# Nanobody substitutions against VirG

The target was the two-component response regulator VirG from Tritonibacter multivorans, possibly a single domain of it.

Target sequence: MAHVLVLEDDPGLRLVFAEALRRQGDRVDAVGSCAEAIAYLRCVCPSLVVLDLKIGSELSLSVADYAALRYPQLPVLCVTGCGMFAHGELFALSPNISCVLRKPVSIQDFRSTVQHMCTTLRCAAS

Starting nanobody, numbered sequentially along the chain: QVQLVESGGGLVQVGGSLRLSCVVSGSTSGLYLIGWYRQAPGKRREMVADIYMDGYTEYAGSVKGRFTISRDNAKKTSYLQMNNVKPEDTGVYYCRLLYLRVYWGQGTQVTVSS

All structures and binding outcomes here were predicted by computation, and none was measured.

## Tyr32 to Phe, Tyr52 to Ile, Leu98 to Arg

In this model, these substitutions appeared to leave the binder much worse at binding than the starting design. The candidate had no reliable pose. Originally, Tyr32 in CDR1 had grazed target Val16, Tyr52 in CDR2 had packed against target Val16, Ala20 and Ile107, and Leu98 in CDR3 had lain on target Leu15 and Glu19. Removing an aromatic ring and adding a charge may both have suited this largely nonpolar patch poorly.

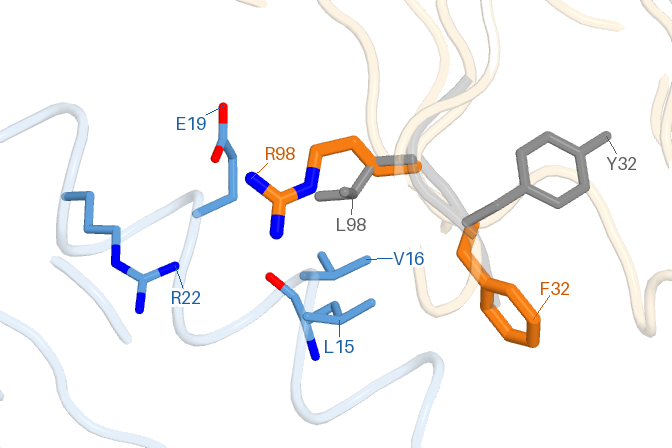
Leu98 to Arg and Tyr32 to Phe, overlaid on the earlier pose near target Leu15, Val16 and Glu19, with old side chains gray, new ones orange and target residues blue. Only one of the repeated predictions is pictured each time, with dashes for its possible hydrogen bonds; the discussion ignores those that don't recur across predictions.

## Met53 to Phe, Tyr56 to Leu, Leu100 to Val

This candidate was predicted to bind more tightly than the starting design, and all three substitutions were carried forward. In CDR2, Phe53 kept methionine's contacts with target Val16 and Ile107 and also reached Leu13. Leu56 held target Ile107 but gave up Gln108, while Val100 in CDR3 stayed on target Pro11. The broad phenyl ring may have covered the hydrophobic surface better, though its contribution was not isolated.

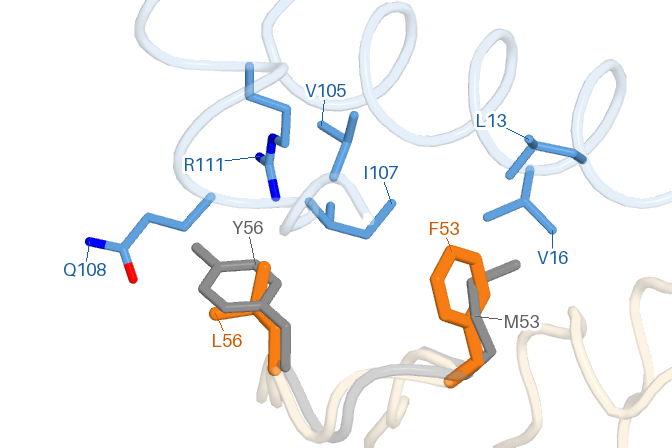
Met53 to Phe and Tyr56 to Leu, with target Leu13, Val16, Ile107 and Gln108.

## Thr28 to Val, Leu56 to Phe, Val100 to Leu

The computed effect was reduced target engagement relative to the best design so far. Position 28 in CDR1 had no lasting contact either way, Phe56 added target Gln108 to its Ile107 contact, and Leu100 still met target Pro11. Binder Leu33 gained packing on target Glu19, and binder Tyr37 and Tyr52 gained hydrogen bonds to target Arg23. These added contacts did not explain the decline.

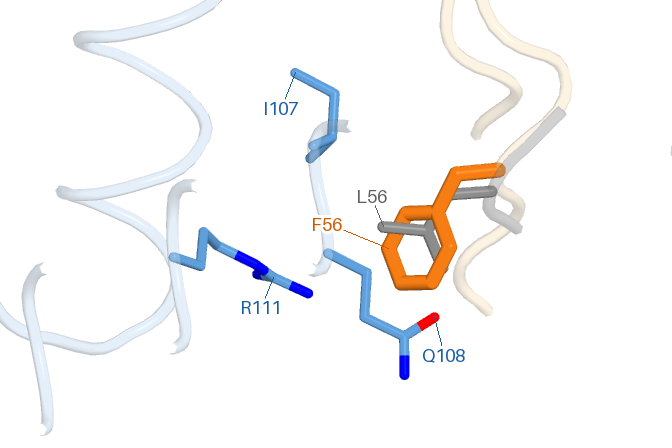
Leu56 to Phe, with target Ile107, Gln108 and Arg111.

## Tyr52 to Trp, Asp54 to Ala, Tyr99 to Arg

These substitutions appeared to make the modelled binder far worse at binding, and its position became uncertain. Asp54 in CDR2 had hydrogen-bonded to the backbone of target Ile107, which an alanine side chain cannot do. Tryptophan may have been too bulky for Tyr52's place, and arginine replaced a CDR3 ring that had rested on target Gly12.

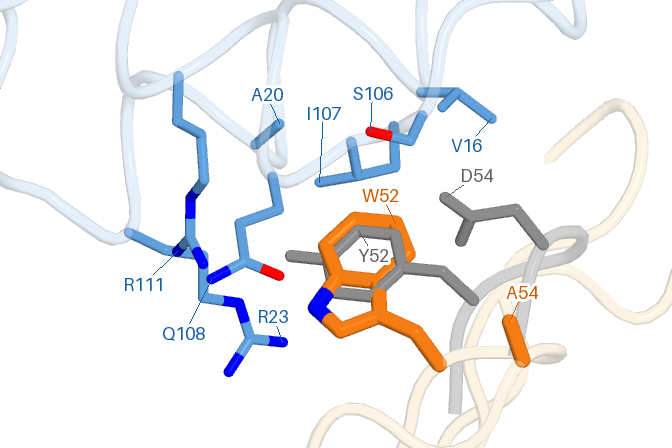
Tyr52 to Trp and Asp54 to Ala, with target Val16, Ala20 and Ile107.

## Tyr32 to Trp, Asp50 to Arg, Phe53 to Leu

Predicted binding was far looser than for the best design so far, with no dependable pose. Asp50 in CDR2 had formed a salt bridge with target Arg23, so arginine probably turned attraction into repulsion. Leucine also offered target Leu13, Val16 and Ile107 less surface than Phe53 had, while tryptophan added bulk near target Val16.

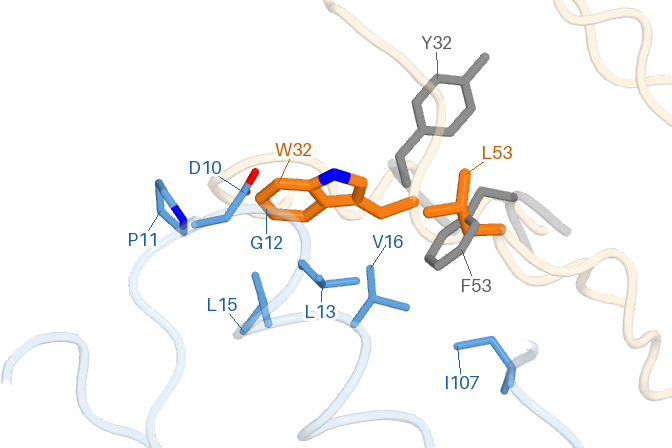
Tyr32 to Trp and Phe53 to Leu, overlaid on the earlier pose near target Leu13, Val16 and Ile107.

## Gly30 to Asn, Gly55 to Asp, Val102 to Glu

Computed target engagement improved, and this candidate became the best design so far. Positions 30 in CDR1 and 55 in CDR2 made no consistent target contact before or after, and Glu102 in CDR3 only brushed target Leu15, where valine had made no lasting contact. Elsewhere, framework Tyr37 gained a hydrogen bond to target Arg23, and binder Leu98 reached target Val16. Replacing two flexible glycines may have steadied the loops, but the contacts left the cause open.

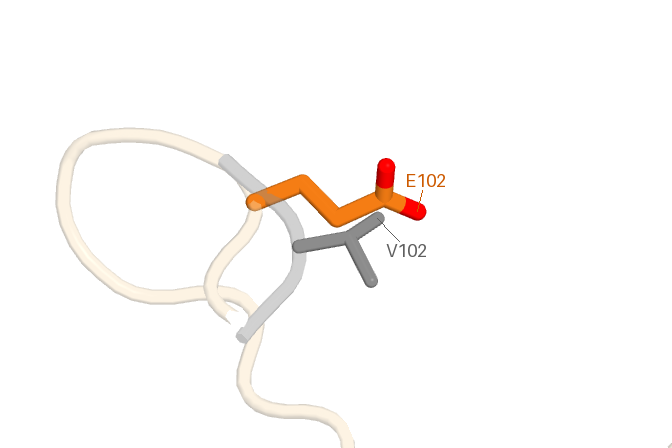
Val102 to Glu, with no target residue near enough to be drawn.

## Tyr52 to Lys, Leu56 to Phe, Leu98 to Glu

In the model, this candidate appeared much worse at binding and could not be placed with confidence. Tyr52 had covered target Val16 and Ile107, and Leu98 had covered target Leu15, Val16 and Glu19. Charges are costly to bury against such surfaces, and target Glu19 could also have repelled Glu98. Phe56, replacing a leucine on target Ile107, had previously been compatible with a pose.

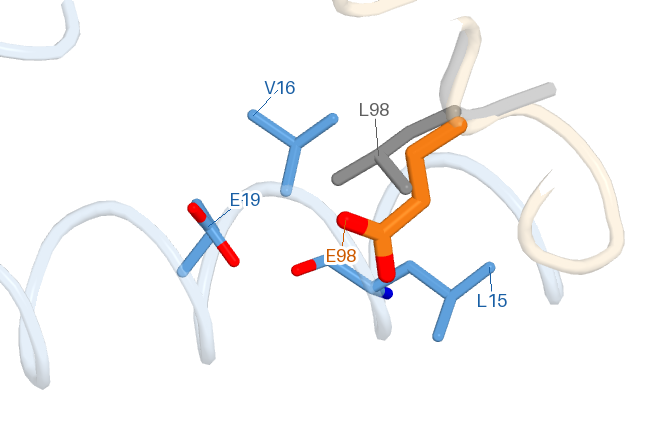
Leu98 to Glu, overlaid on the earlier pose near target Leu15, Val16 and Glu19.

## Tyr52 to Ala, Phe53 to Tyr

This pair was predicted to bind far more loosely than the best design so far. Tyr53 kept the packing on target Leu13, Val16 and Ile107 and added a hydrogen bond to the backbone of target Val105. Ala52, however, lost target Val16 and scarcely reached Ile107. Binder Tyr37 also lost its bond to target Arg23, and binder Leu98 its contact with target Glu19. Removing the ring at 52 probably cost more than the new hydrogen bond returned.

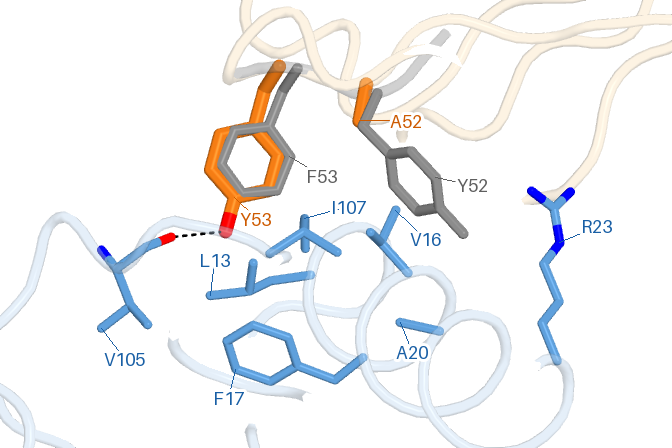
Phe53 to Tyr and Tyr52 to Ala, with target Leu13, Val16, Val105 and Ile107.

## Tyr52 to Leu, Leu56 to Met, Glu58 to Tyr

The computed effect was a large drop in engagement, leaving no trustworthy pose. Glu58 in CDR2 had formed salt bridges with target Arg23 and Arg111, which neutral tyrosine could not replace. Positions 52 and 56, both previously on target Ile107, remained hydrophobic but changed shape, which may have added to the loss.

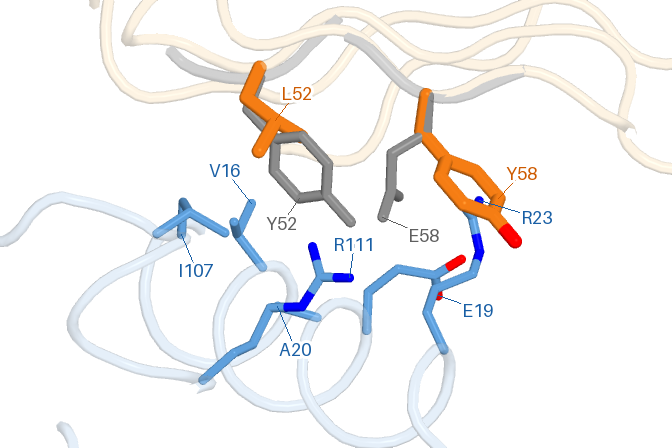
Tyr52 to Leu and Glu58 to Tyr, overlaid on the earlier pose near target Val16, Arg23, Ile107 and Arg111.

## Glu58 to Trp, Tyr99 to Leu, Arg101 to Tyr

The modelled binder appeared much worse at binding with these substitutions, and its placement was unresolved. Tyr99 had shared a backbone-to-backbone hydrogen bond with target Gly12, which need not depend on the side chain, and Arg101 in CDR3 had only skimmed target Leu15. Losing the charge of Glu58 between the two target arginines was the likelier cause.

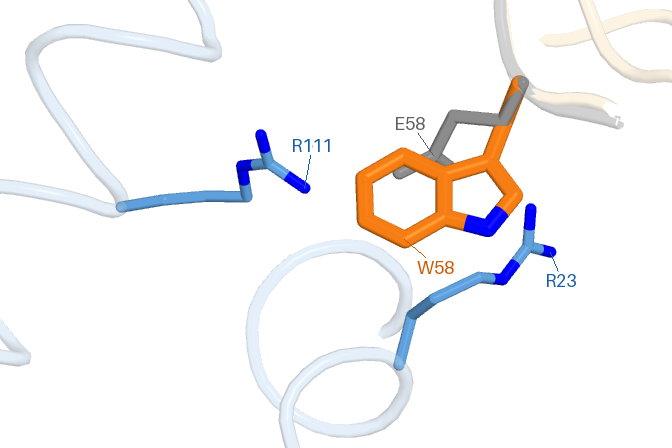
Glu58 to Trp, with target Arg23 and Arg111.

## Phe53 to Leu, Asp54 to Ala, Leu98 to Met

This candidate was predicted to be a far looser binder and had no reliable pose. The substitutions shrank the side chain on target Leu13, Val16 and Ile107, removed the carboxylate near the Ile107 backbone, and put a more flexible chain on target Leu15 and Val16. All three new residues were nonpolar, suggesting that hydrophobicity alone was not enough.

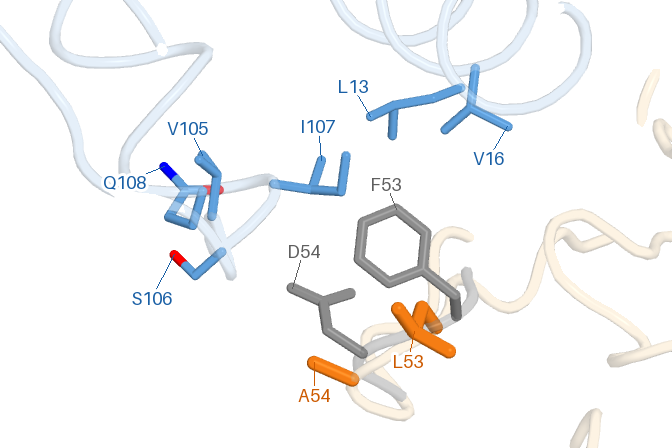
Phe53 to Leu and Asp54 to Ala, overlaid on the earlier pose near target Leu13, Val16 and Ile107.

## Leu33 to Val, Glu58 to Ser, Leu98 to Arg

Computed engagement fell sharply relative to the best design so far, and no clear pose emerged. Leu33 in CDR1 had packed on target Glu19, which the shorter valine may not have reached. Serine removed the salt bridges at 58. Arg98 could in principle have paired with target Glu19, but it displaced a leucine that also covered nonpolar Leu15 and Val16.

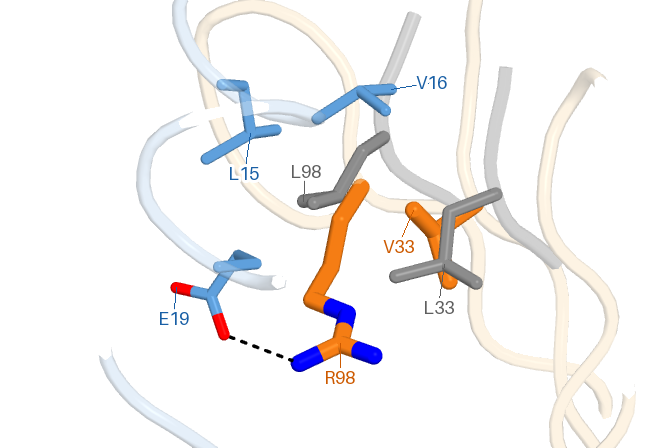
Leu98 to Arg and Leu33 to Val, with target Leu15, Val16 and Glu19.

## Tyr52 to Lys, Asp54 to Leu, Val100 to Asn

In this model, the candidate appeared far worse at binding, with no settled position. Val100 had been only marginally in contact with target Pro11, Gly12 and Leu15. The CDR2 changes probably mattered more, since they removed both a ring packed on target Ile107 and a side chain able to hydrogen-bond to its backbone.

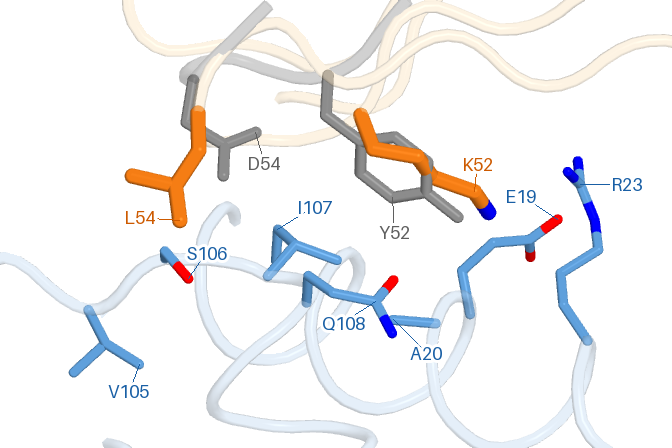
Tyr52 to Lys and Asp54 to Leu, overlaid on the earlier pose near target Ala20, Arg23 and Ile107.

## Asp50 to Tyr, Tyr99 to His, Val100 to Ala

Predicted binding was much looser than for the best design so far, and the pose was uncertain. Asp50 had sat near the like charge of target Glu19 while pairing with target Arg23. Tyrosine removed both interactions and added bulk, plausibly a poor trade. The CDR3 substitutions, by target Pro11 and Gly12, may also have contributed.

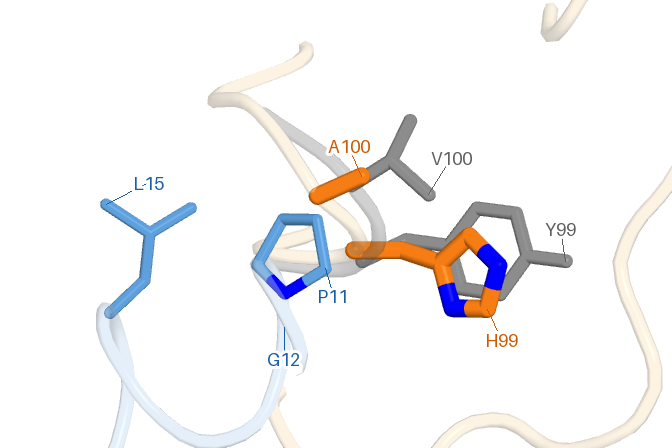
Val100 to Ala and Tyr99 to His, overlaid on the earlier pose near target Pro11, Gly12 and Leu15.

## Tyr32 to Leu, Asp54 to Tyr

The computed effect was greatly reduced engagement, without a dependable pose. In the best design so far, Tyr32 hydrogen-bonded to target Asp10 and packed on target Gly12, Leu13 and Val16. Leucine had neither its hydroxyl nor its flat ring. Tyrosine at 54 was probably too large to reproduce aspartate's bond to the backbone of target Ile107.

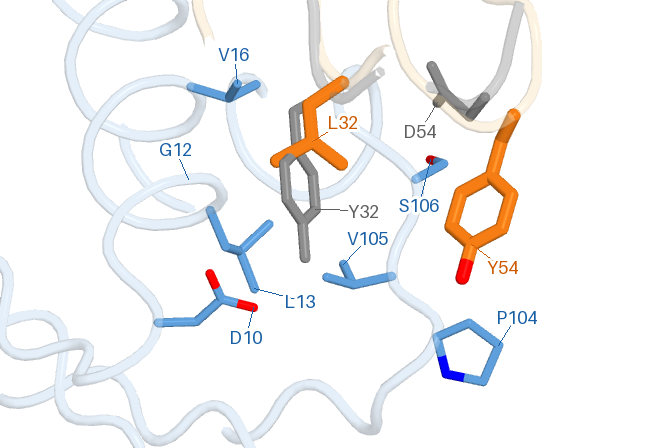
Tyr32 to Leu and Asp54 to Tyr, with target Asp10, Gly12, Leu13 and Val16.

## Asp54 to Leu, Leu98 to Tyr

These substitutions appeared to leave the modelled binder much worse at binding, and it could not be reliably positioned. Leucine resembles aspartate in shape, but its side chain cannot hydrogen-bond to the backbone of target Ile107. Tyr98 may also have fitted less well than leucine against target Leu15, Val16 and Glu19.

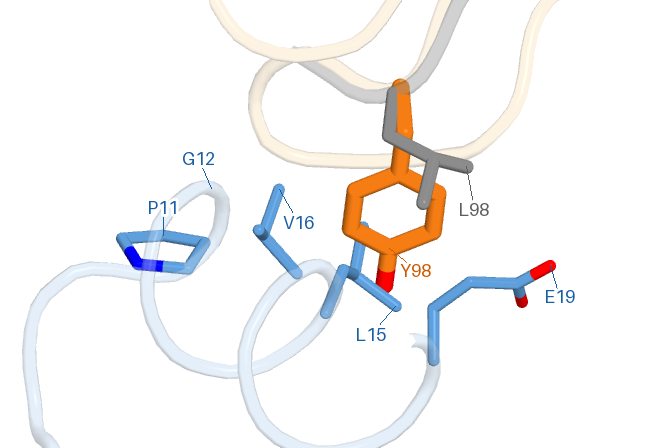
Leu98 to Tyr, overlaid on the earlier pose near target Leu15, Val16 and Glu19.

## Tyr52 to Lys, Phe53 to Met

This candidate was predicted to bind far more loosely and had no clear pose. Both rings had packed on target Val16 and Ile107. Methionine had served at 53 in the starting design, so the charged lysine at 52 was the more likely cause.

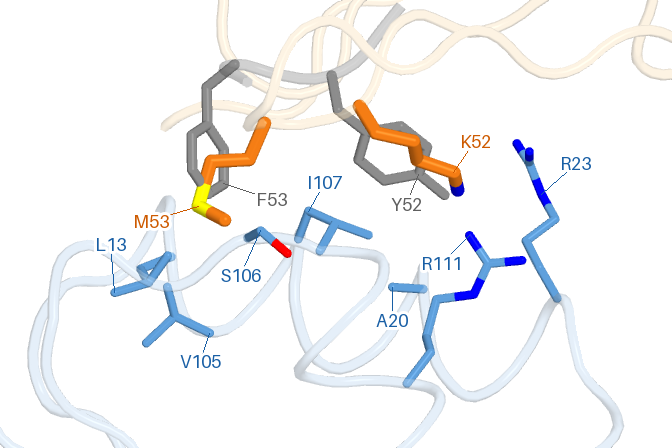
Phe53 to Met and Tyr52 to Lys, overlaid on the earlier pose near target Leu13, Ala20 and Ile107.

## Leu56 to Thr, Leu98 to Pro, Val100 to Glu

Computed engagement was far lower than for the best design so far. Thr56 only grazed target Ile107 and Gln108, and Pro98 kept just a light touch on target Leu15, losing Val16 and Glu19. Glu100 packed on target Pro11. Binder Phe53 lost target Leu13, and binder Tyr99 traded its backbone hydrogen bond with target Gly12 for packing. Thinner hydrophobic packing in both loops was a plausible explanation.

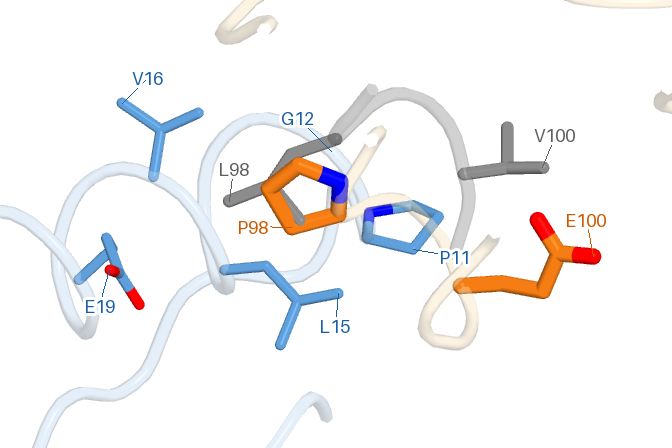
Leu98 to Pro and Val100 to Glu, with target Pro11, Leu15, Val16 and Glu19.

## Val100 to Asp, Arg101 to Gly

In this model, the pair appeared to leave the binder better at binding, and both substitutions were kept. Asp100 brushed target Pro11 and Gly12 but no longer Leu15, while Gly101 skimmed target Leu15 as arginine had. Binder Tyr99 lost its backbone hydrogen bond to target Gly12. The contacts did not account for the gain, which may have come from a change in CDR3 flexibility or charge.

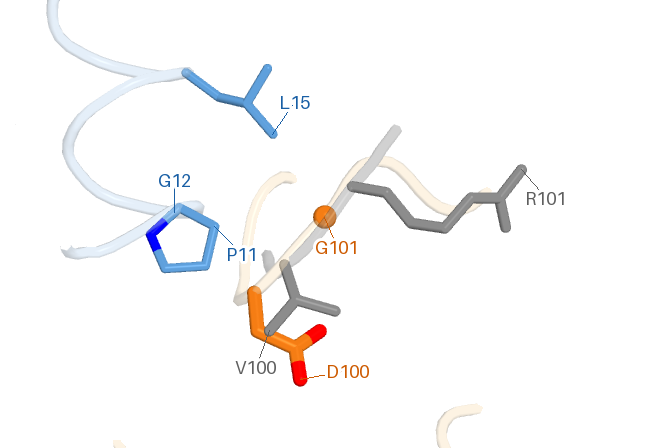
Val100 to Asp and Arg101 to Gly, with target Pro11, Gly12 and Leu15.

## The resulting design

The best design overall carried Gly30 to Asn, Met53 to Phe, Gly55 to Asp, Tyr56 to Leu, Leu100 to Asp, Arg101 to Gly and Val102 to Glu. It was predicted to bind far better than the starting design, with moderate confidence in its interface.

Final sequence: QVQLVESGGGLVQVGGSLRLSCVVSGSTSNLYLIGWYRQAPGKRREMVADIYFDDLTEYAGSVKGRFTISRDNAKKTSYLQMNNVKPEDTGVYYCRLLYDGEYWGQGTQVTVSS

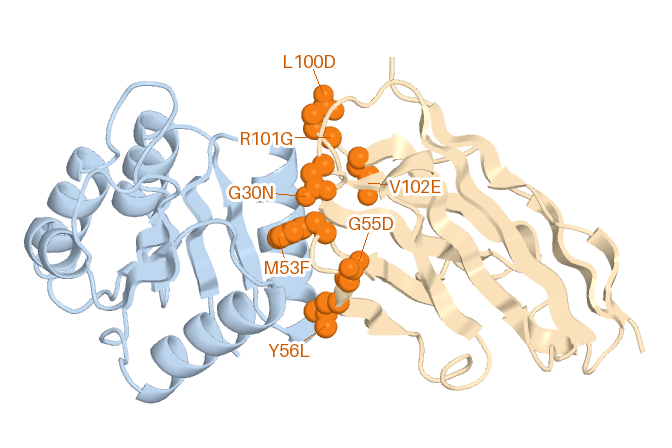
The whole final complex, with the target pale blue, the binder pale orange and side chains that differ from the start as orange spheres.

## What the predictions favored against VirG

No substitution was tried alone, so these preferences are inferences. The predictions favored close nonpolar packing on target Leu15, Val16 and Ile107. In the final design, binder Tyr52, Phe53 and Leu56 surrounded target Ile107, and binder Leu98 lay on target Leu15, Val16 and Glu19. Two tyrosines combined packing on target Val16 with hydrogen bonds, binder Tyr32 to target Asp10 and binder Tyr52 to target Arg111.

Acidic side chains were favored at three CDR2 positions: Asp50 paired with target Arg23, Glu58 paired with target Arg23 and Arg111, and Asp54 bonded to the backbone of target Ile107. Framework Tyr37 and Met47 also met target Arg23, and binder Arg96 formed a salt bridge with target Glu19, though neither those framework residues nor Arg96 was varied.

The gains came with Phe53 and Leu56, and with mostly polar or small residues at the peripheral binder positions 30, 55 and 100 to 102. The predictions argued against putting charge on the hydrophobic patch, removing the CDR2 acids that met the target, or reshaping the central side chains. Every candidate that replaced binder Tyr32, Asp50, Tyr52, Asp54, Glu58 or Leu98 was predicted to bind far worse.